Engineer: A histidine sits among greasy side chains on a helix of our target, a DUF3232 domain-containing protein from Clostridia. The binder is a nanobody, numbered sequentially rather than by an antibody scheme.

Target: MGIKQRVNLLIQAIETDKSEETLKTRKKQMIKNLLESSLKYVHIVVIQGVEIQVDNGDGDPQRLQELASIDQNRSRAHDSIIGVINAVNRMCVHYELAPIYQGKETRRDIGDFTLEIVSEYFADRL

Starting binder: QVQLVESGGALVQPGGSLRLSCAASGFAVSGGYSRWYRQAPGKEREWVAGMFPSGKLKSYEDSVKGRFTISRDDARNTVYLQMNSLKPEDTAVYYCNVFKGGRYWGQGTQVTVSS

Predicted complex (target, then binder):
Amino acid sequence: MGIKQRVNLLIQAIETDKSEETLKTRKKQMIKNLLESSLKYVHIVVIQGVEIQVDNGDGDPQRLQELASIDQNRSRAHDSIIGVINAVNRMCVHYELAPIYQGKETRRDIGDFTLEIVSEYFADRL
Amino acid sequence: QVQLVESGGALVQPGGSLRLSCAASGFAVSGGYSRWYRQAPGKEREWVAGMFPSGKLKSYEDSVKGRFTISRDDARNTVYLQMNSLKPEDTAVYYCNVFKGGRYWGQGTQVTVSS
Repeated sequence: MGIKQRVNLLIQAIETDKSEETLKTRKKQMIKNLLESSLKYVHIVVIQGVEIQVDNGDGDPQRLQELASIDQNRSRAHDSIIGVINAVNRMCVHYELAPIYQGKETRRDIGDFTLEIVSEYFADRL
Repeated sequence: QVQLVESGGALVQPGGSLRLSCAASGFAVSGGYSRWYRQAPGKEREWVAGMFPSGKLKSYEDSVKGRFTISRDDARNTVYLQMNSLKPEDTAVYYCNVFKGGRYWGQGTQVTVSS
């Protein structure tokens, strides 16, 4: 079952819940936050990893300094998406659904997860 | 020879608007990952906005979301950053970056927001 289908199960559970509409809207916003954070993560963390490999790090001090100067952006994006994943996971557990993500919290494993999300939701716009 | 040249940086008052341009030569920006970064004095360079290869999908740093728009004109081979509702904390050198088979940077353009 793909990520999009699993998110749809969560949306369906939210929609059939007897809670107030304002609470349902906030829960759906957390799902939107997951999609938006995944786009940021792919752009900031995943693609920069590819850039480093392609750039080859040829020993040019200026290029190495430029890459180092943006690592703080990668760390902030990482912390942000972990928080969003945790919030969505709590919703999944509340509705007796499997957590949306159960893997390691390394940049590589989070990167693979965000690539799956972006691929399933945005393939025609990449 | 591959080159990116930013322009449009200026001194503006808070609340003002600017459009930055990043003109590319030697390769087409279409199909690449386009970004804007900025660096204030004494601070690390930070990512501001990014655009996926199609030009249809964009993402932004939280502090500029709703105020800044990244875009591209493929016929002019130029990437833009439209900046509205400018604040003093937006003061920085702004850098264009494109990744397409290789990574390319411009020289930067200075934006100063001060009364």

Analyst: That histidine is the target's H43. Every structure here is a model, and every effect on binding is computed from those models, not measured.

Engineer: The binder's S59 in CDR2 grazes the target's L39, K40 and H43, while its F99 in CDR3 rests on I47, V50 and E51. Would S59L with F99K tighten or loosen the grip?

Analyst: Loosen it greatly, by prediction. No reliable pose emerges. Lysine may suit that largely nonpolar patch poorly, or leucine may crowd the helix.

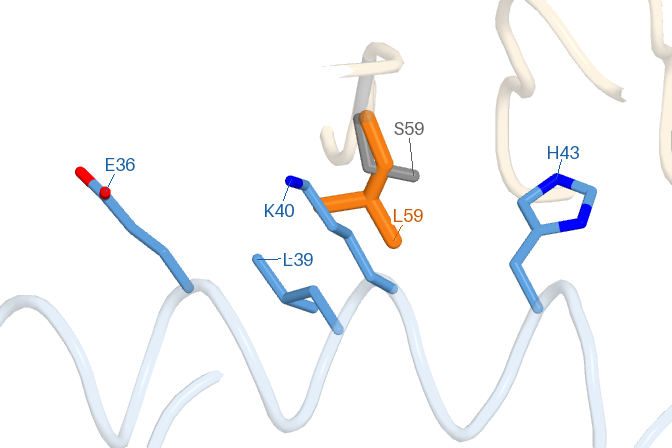
S59L near target E36, L39, K40 and H43, with the old side chain gray, the new one orange and target residues blue. Here and below, any dashes link polar atoms that lie close in one sampled model; the text counts only contacts that most of the models share.

Engineer: Binder L57 lies against target L39, F122 and R125. Binder R103 touches E51 and L67 and forms a salt bridge with D55, but sits near the like-charged R63. After L57Y with R103T, does it attach better?

Analyst: No, it is expected to attach far less well, with no dependable placement. Tyrosine may be too bulky there, but the two effects can't be separated.

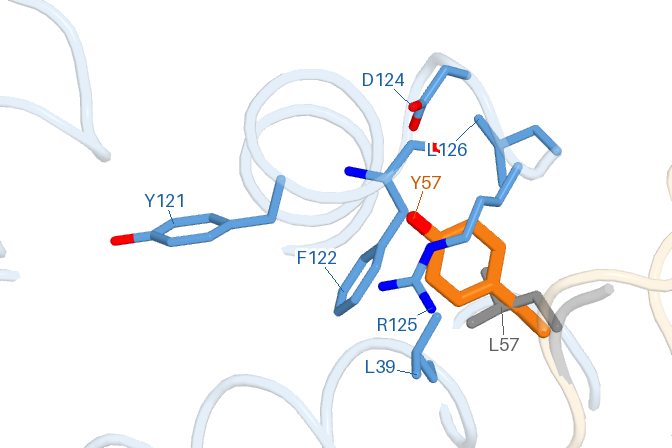
L57Y near target L39, F122 and R125.

Engineer: Has R103Q alone, replacing that same arginine, improved binding?

Analyst: Yes, predicted binding has improved, making this the best design so far. Q103 hydrogen-bonds to target Q48 and still touches E51. Relief from repulsion by R63, plus the new bond, may outweigh losing the D55 salt bridge and another between binder R35 and target E51.

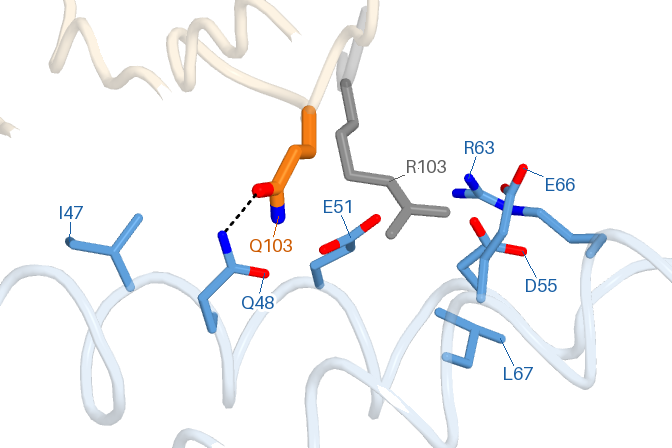
R103Q near target Q48, E51, D55 and R63.

Engineer: Keeping Q103, is L57V with S59Y predicted to strengthen or weaken binding? Both old residues touch target L39, the serine only lightly.

Analyst: To weaken it sharply, leaving the pose uncertain. Valine may fall short of leucine's partners, or tyrosine may not fit where serine does.

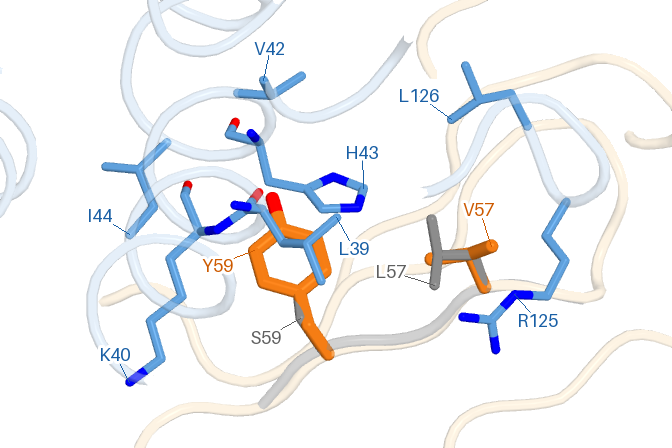
S59Y and L57V near target L39, H43 and R125.

Engineer: Would L57D with F99W tighten the grip? L57 retains its partners, and F99 now rests on target I47 alone.

Analyst: It would loosen it severely in the model, which finds no convincing complex. Putting a charge against target L39 and F122 is probably costly, though tryptophan may contribute.

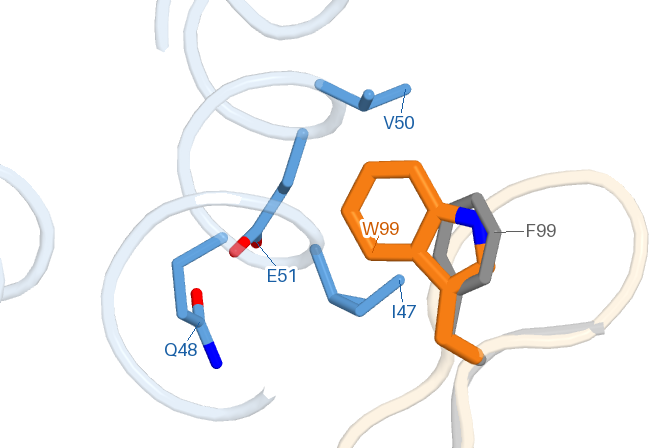
F99W near target I47, Q48, V50 and E51.

Engineer: Binder Q103 bonds to target Q48 and touches E51. After Q103E, does it attach better?

Analyst: No, predicted attachment is far poorer, with no trustworthy pose. An acid beside E51 could be repelled in this arrangement, though that need not hold in other settings.

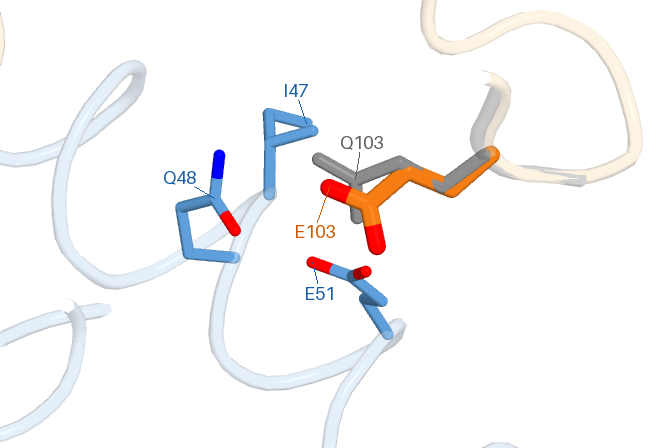
Q103E near target I47, Q48 and E51.

Engineer: Binder F52 in CDR2 nestles among target L39, V42, H43 and L126. Has F52S improved binding over the best design so far?

Analyst: No, computed binding has declined steeply, and the placement is unresolved. Small, polar serine probably leaves that hydrophobic hollow unfilled.

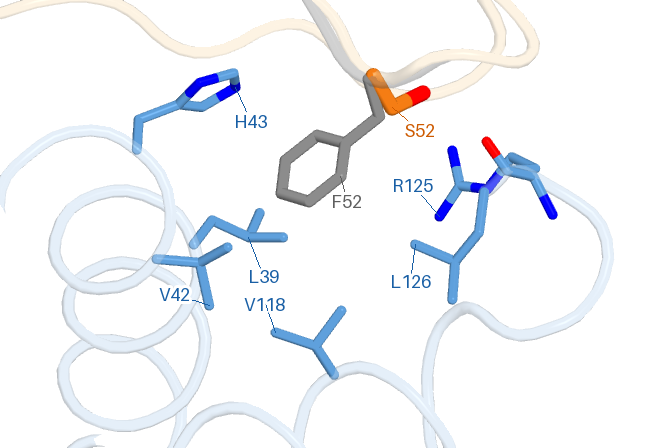
F52S near target L39, V42, H43 and L126.

Engineer: Binder Y33 in CDR1 leans on target H43 and I47, and Q103 has its bond to Q48. Does Y33L with Q103H strengthen or weaken binding?

Analyst: It is predicted to weaken it greatly, without a credible pose. Leucine lacks tyrosine's flat ring, and histidine may miss glutamine's bond. Either could matter.

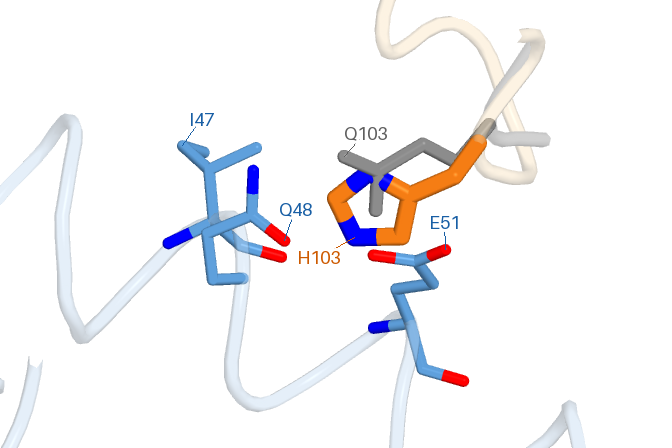
Q103H near target I47, Q48 and E51.

Engineer: Y33 and F52 both touch target H43. Would Y33V with F52L tighten or loosen the grip?

Analyst: Loosen it a lot, the prediction says, with no settled pose. Both replacements are hydrophobic, which suggests that size or ring shape matters in at least one place.

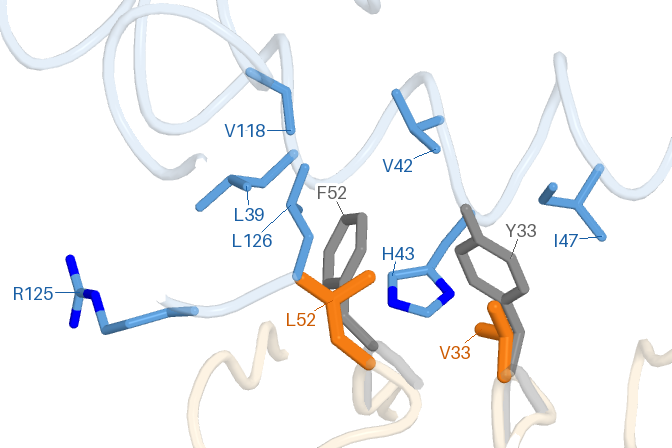
F52L and Y33V near target L39, V42, H43 and I47.

Engineer: Binder S34 brushes target H43, and S54 hydrogen-bonds to the backbone of R125 and L126. After S34Y with S54A, does it attach better?

Analyst: No, far less well in the model, which can't place it reliably. Alanine cannot make those bonds and tyrosine may crowd its neighbours, but neither is isolated.

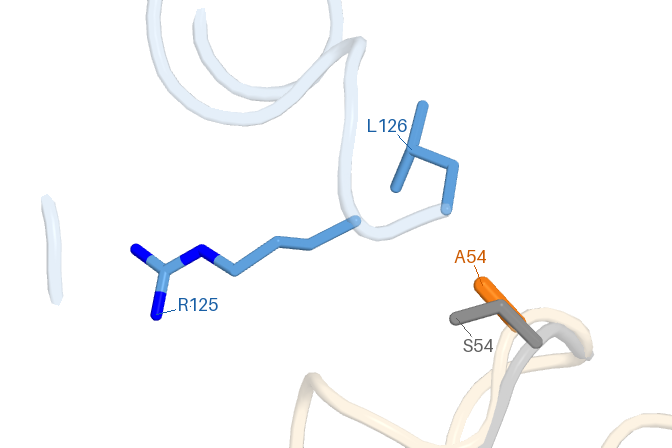
S54A near target R125 and L126.

Engineer: Binder K56 lies along target R125. Has K56Y improved binding?

Analyst: No, predicted binding has declined heavily, and no clear pose remains. That one contact doesn't explain so large a drop.

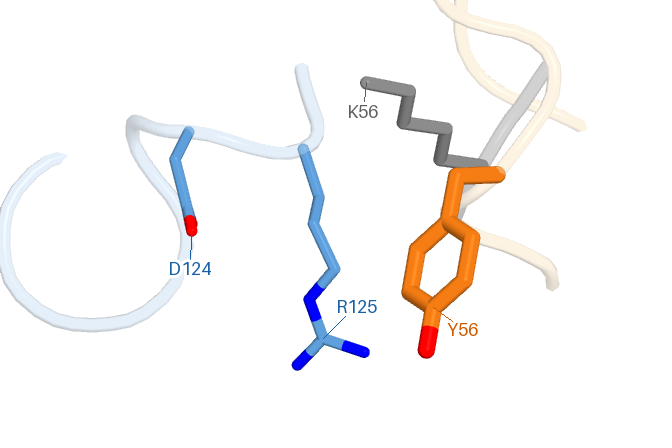
K56Y near target D124 and R125.

Engineer: Does L57R, against target L39, F122 and R125, strengthen or weaken binding?

Analyst: It is predicted to weaken it drastically, leaving the geometry in doubt. Arginine brings charge to a greasy spot beside another arginine. With the tyrosine, valine and aspartate designs, this suggests a need for leucine's size and nonpolar character.

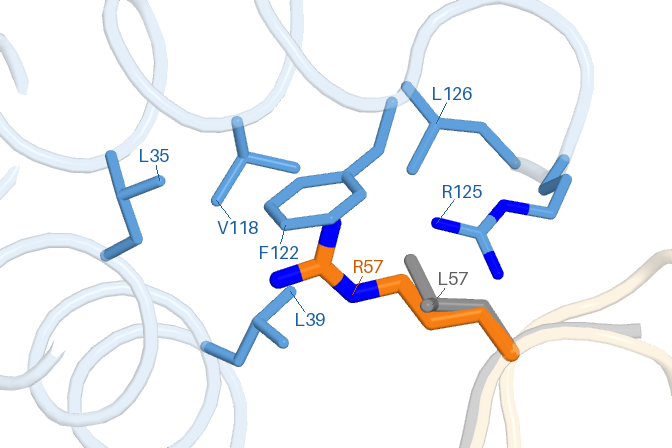
L57R near target L39, F122 and R125.

Engineer: Would S54K with Q103E tighten or loosen the grip? S54 bonds to the target's terminal backbone, and Q103 to Q48.

Analyst: Tighten it greatly, by prediction, so this becomes the best design so far. K54 lies against target L126, and E103 hydrogen-bonds to the backbone of G49 and no longer touches E51. Binder R35 gains a bond to target I47's backbone, and binder E44 gains contact with N73 and R76. Since Q103E alone fares badly, K54 may favor a shifted seating that accommodates the acid.

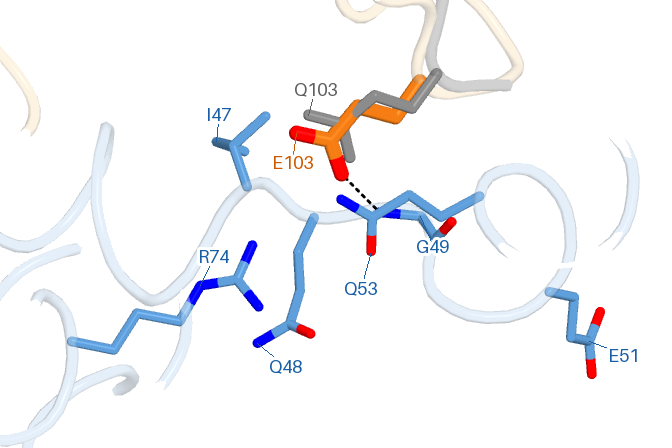
Q103E near target Q48, G49 and E51.

Engineer: Carrying K54 and E103 forward, does the binder attach better after S59G? The serine skims target E36, L39, K40 and H43.

Analyst: No, it is expected to attach much less well, with no secure pose. Such light contacts don't explain that. Given the leucine and tyrosine designs too, serine may help preserve the local shape.

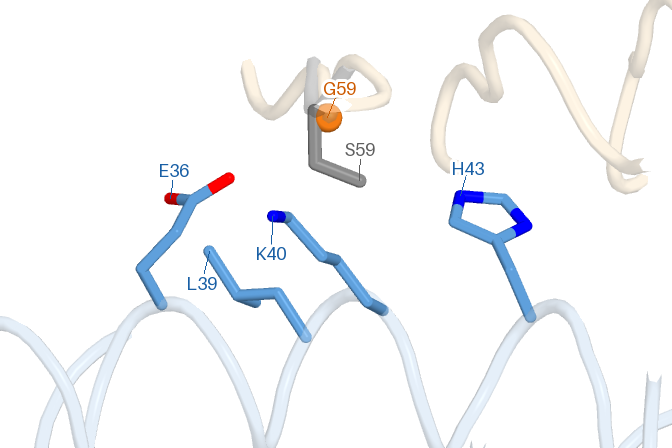
S59G near target E36, L39, K40 and H43.

Engineer: Binder E103 holds the backbone of target G49. Has E103Q improved binding?

Analyst: No, modelled binding has declined greatly. Q103 touches E51 and loses the G49 bond. Binder Y37 gains a bond to target Q48 and F99 reaches V50, but binder R35 loses its bond to I47, and E44 leaves Q72 and N73. So K54 alone isn't enough, and the gain appears to need both mutations.

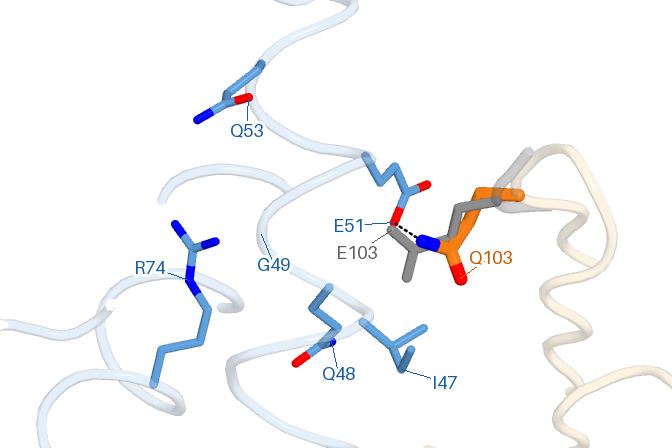
E103Q near target Q48, G49 and E51.

Engineer: Binder G50 just reaches target H43, and K54 rests on L126. Does G50T with K54R strengthen or weaken the best design so far?

Analyst: It is predicted to weaken binding by a wide margin, with no firm placement. Arginine keeps the charge, so crowding from threonine is plausible, though unproven.

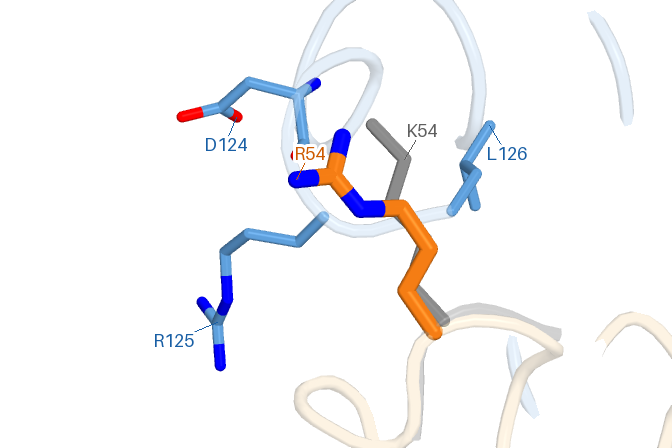
K54R near target D124, R125 and L126.

Engineer: Would F52V, among target L39, V42, H43 and L126, tighten the grip?

Analyst: It would loosen the predicted grip severely, and the pose is unreliable. Like serine and leucine, valine probably fills too little of the space the ring occupies.

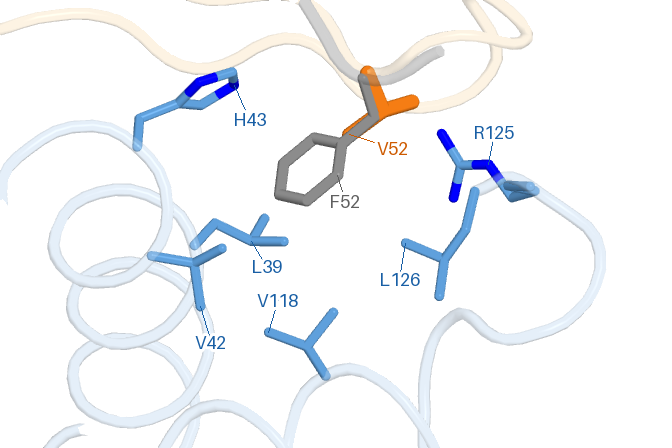
F52V near target L39, V42, H43 and L126.

Engineer: Binder F99 now covers target I47, Q48 and G49. After F99W alone, does it attach better?

Analyst: No, far less well by prediction, with no believable pose. Since the lysine and earlier tryptophan designs also fare poorly, this loop may want a nonpolar ring no larger than phenylalanine's.

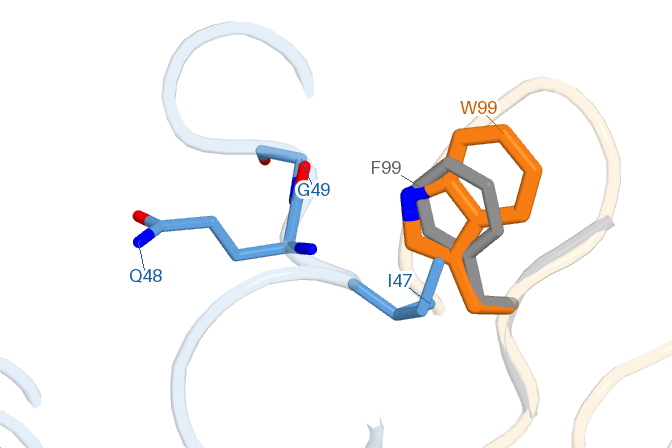
F99W near target I47, Q48 and G49.

Engineer: Which design is best overall?

Analyst: The one carrying S54K and R103E relative to the start. Its predicted binding is far better, and its modelled interface is confident.

Final binder: QVQLVESGGALVQPGGSLRLSCAASGFAVSGGYSRWYRQAPGKEREWVAGMFPKGKLKSYEDSVKGRFTISRDDARNTVYLQMNSLKPEDTAVYYCNVFKGGEYWGQGTQVTVSS

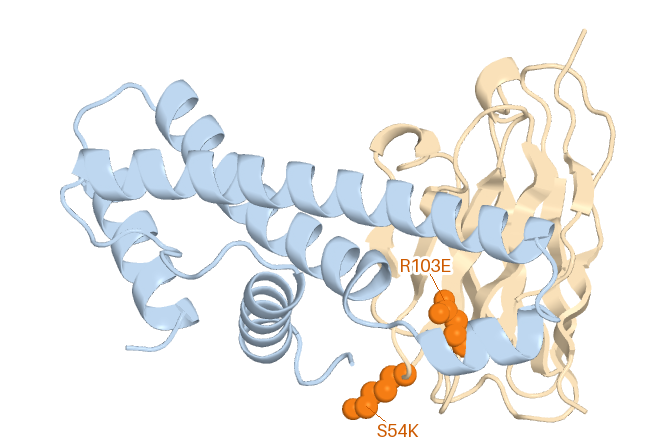
The final complex, with the target pale blue, the binder pale orange and the changed side chains as orange spheres.

Engineer: What does this target want from a binder?

Analyst: The predictions favor nonpolar cover around the target's H43 helix and terminal residues. On the binder, that means a ring at F52, leucine at 57 against target L39 and F122, and phenylalanine at 99 over I47 to G49. Y33 also covers H43 and I47, though it is never changed alone. They favor K54 and E103 together, meeting target L126 and the G49 backbone.

Unmutated binder residues complete the modelled interface: R35 bonds to the target's backbone, W47 lies on K40, H43 and I44, and E44, R45 and D62 form salt bridges with target R76, E66 and K40, respectively.

The predictions argue against shrinking F52, charging position 57, enlarging F99, replacing K56 with tyrosine, treating S59 as dispensable, or taking either half of the K54 and E103 pair without the other.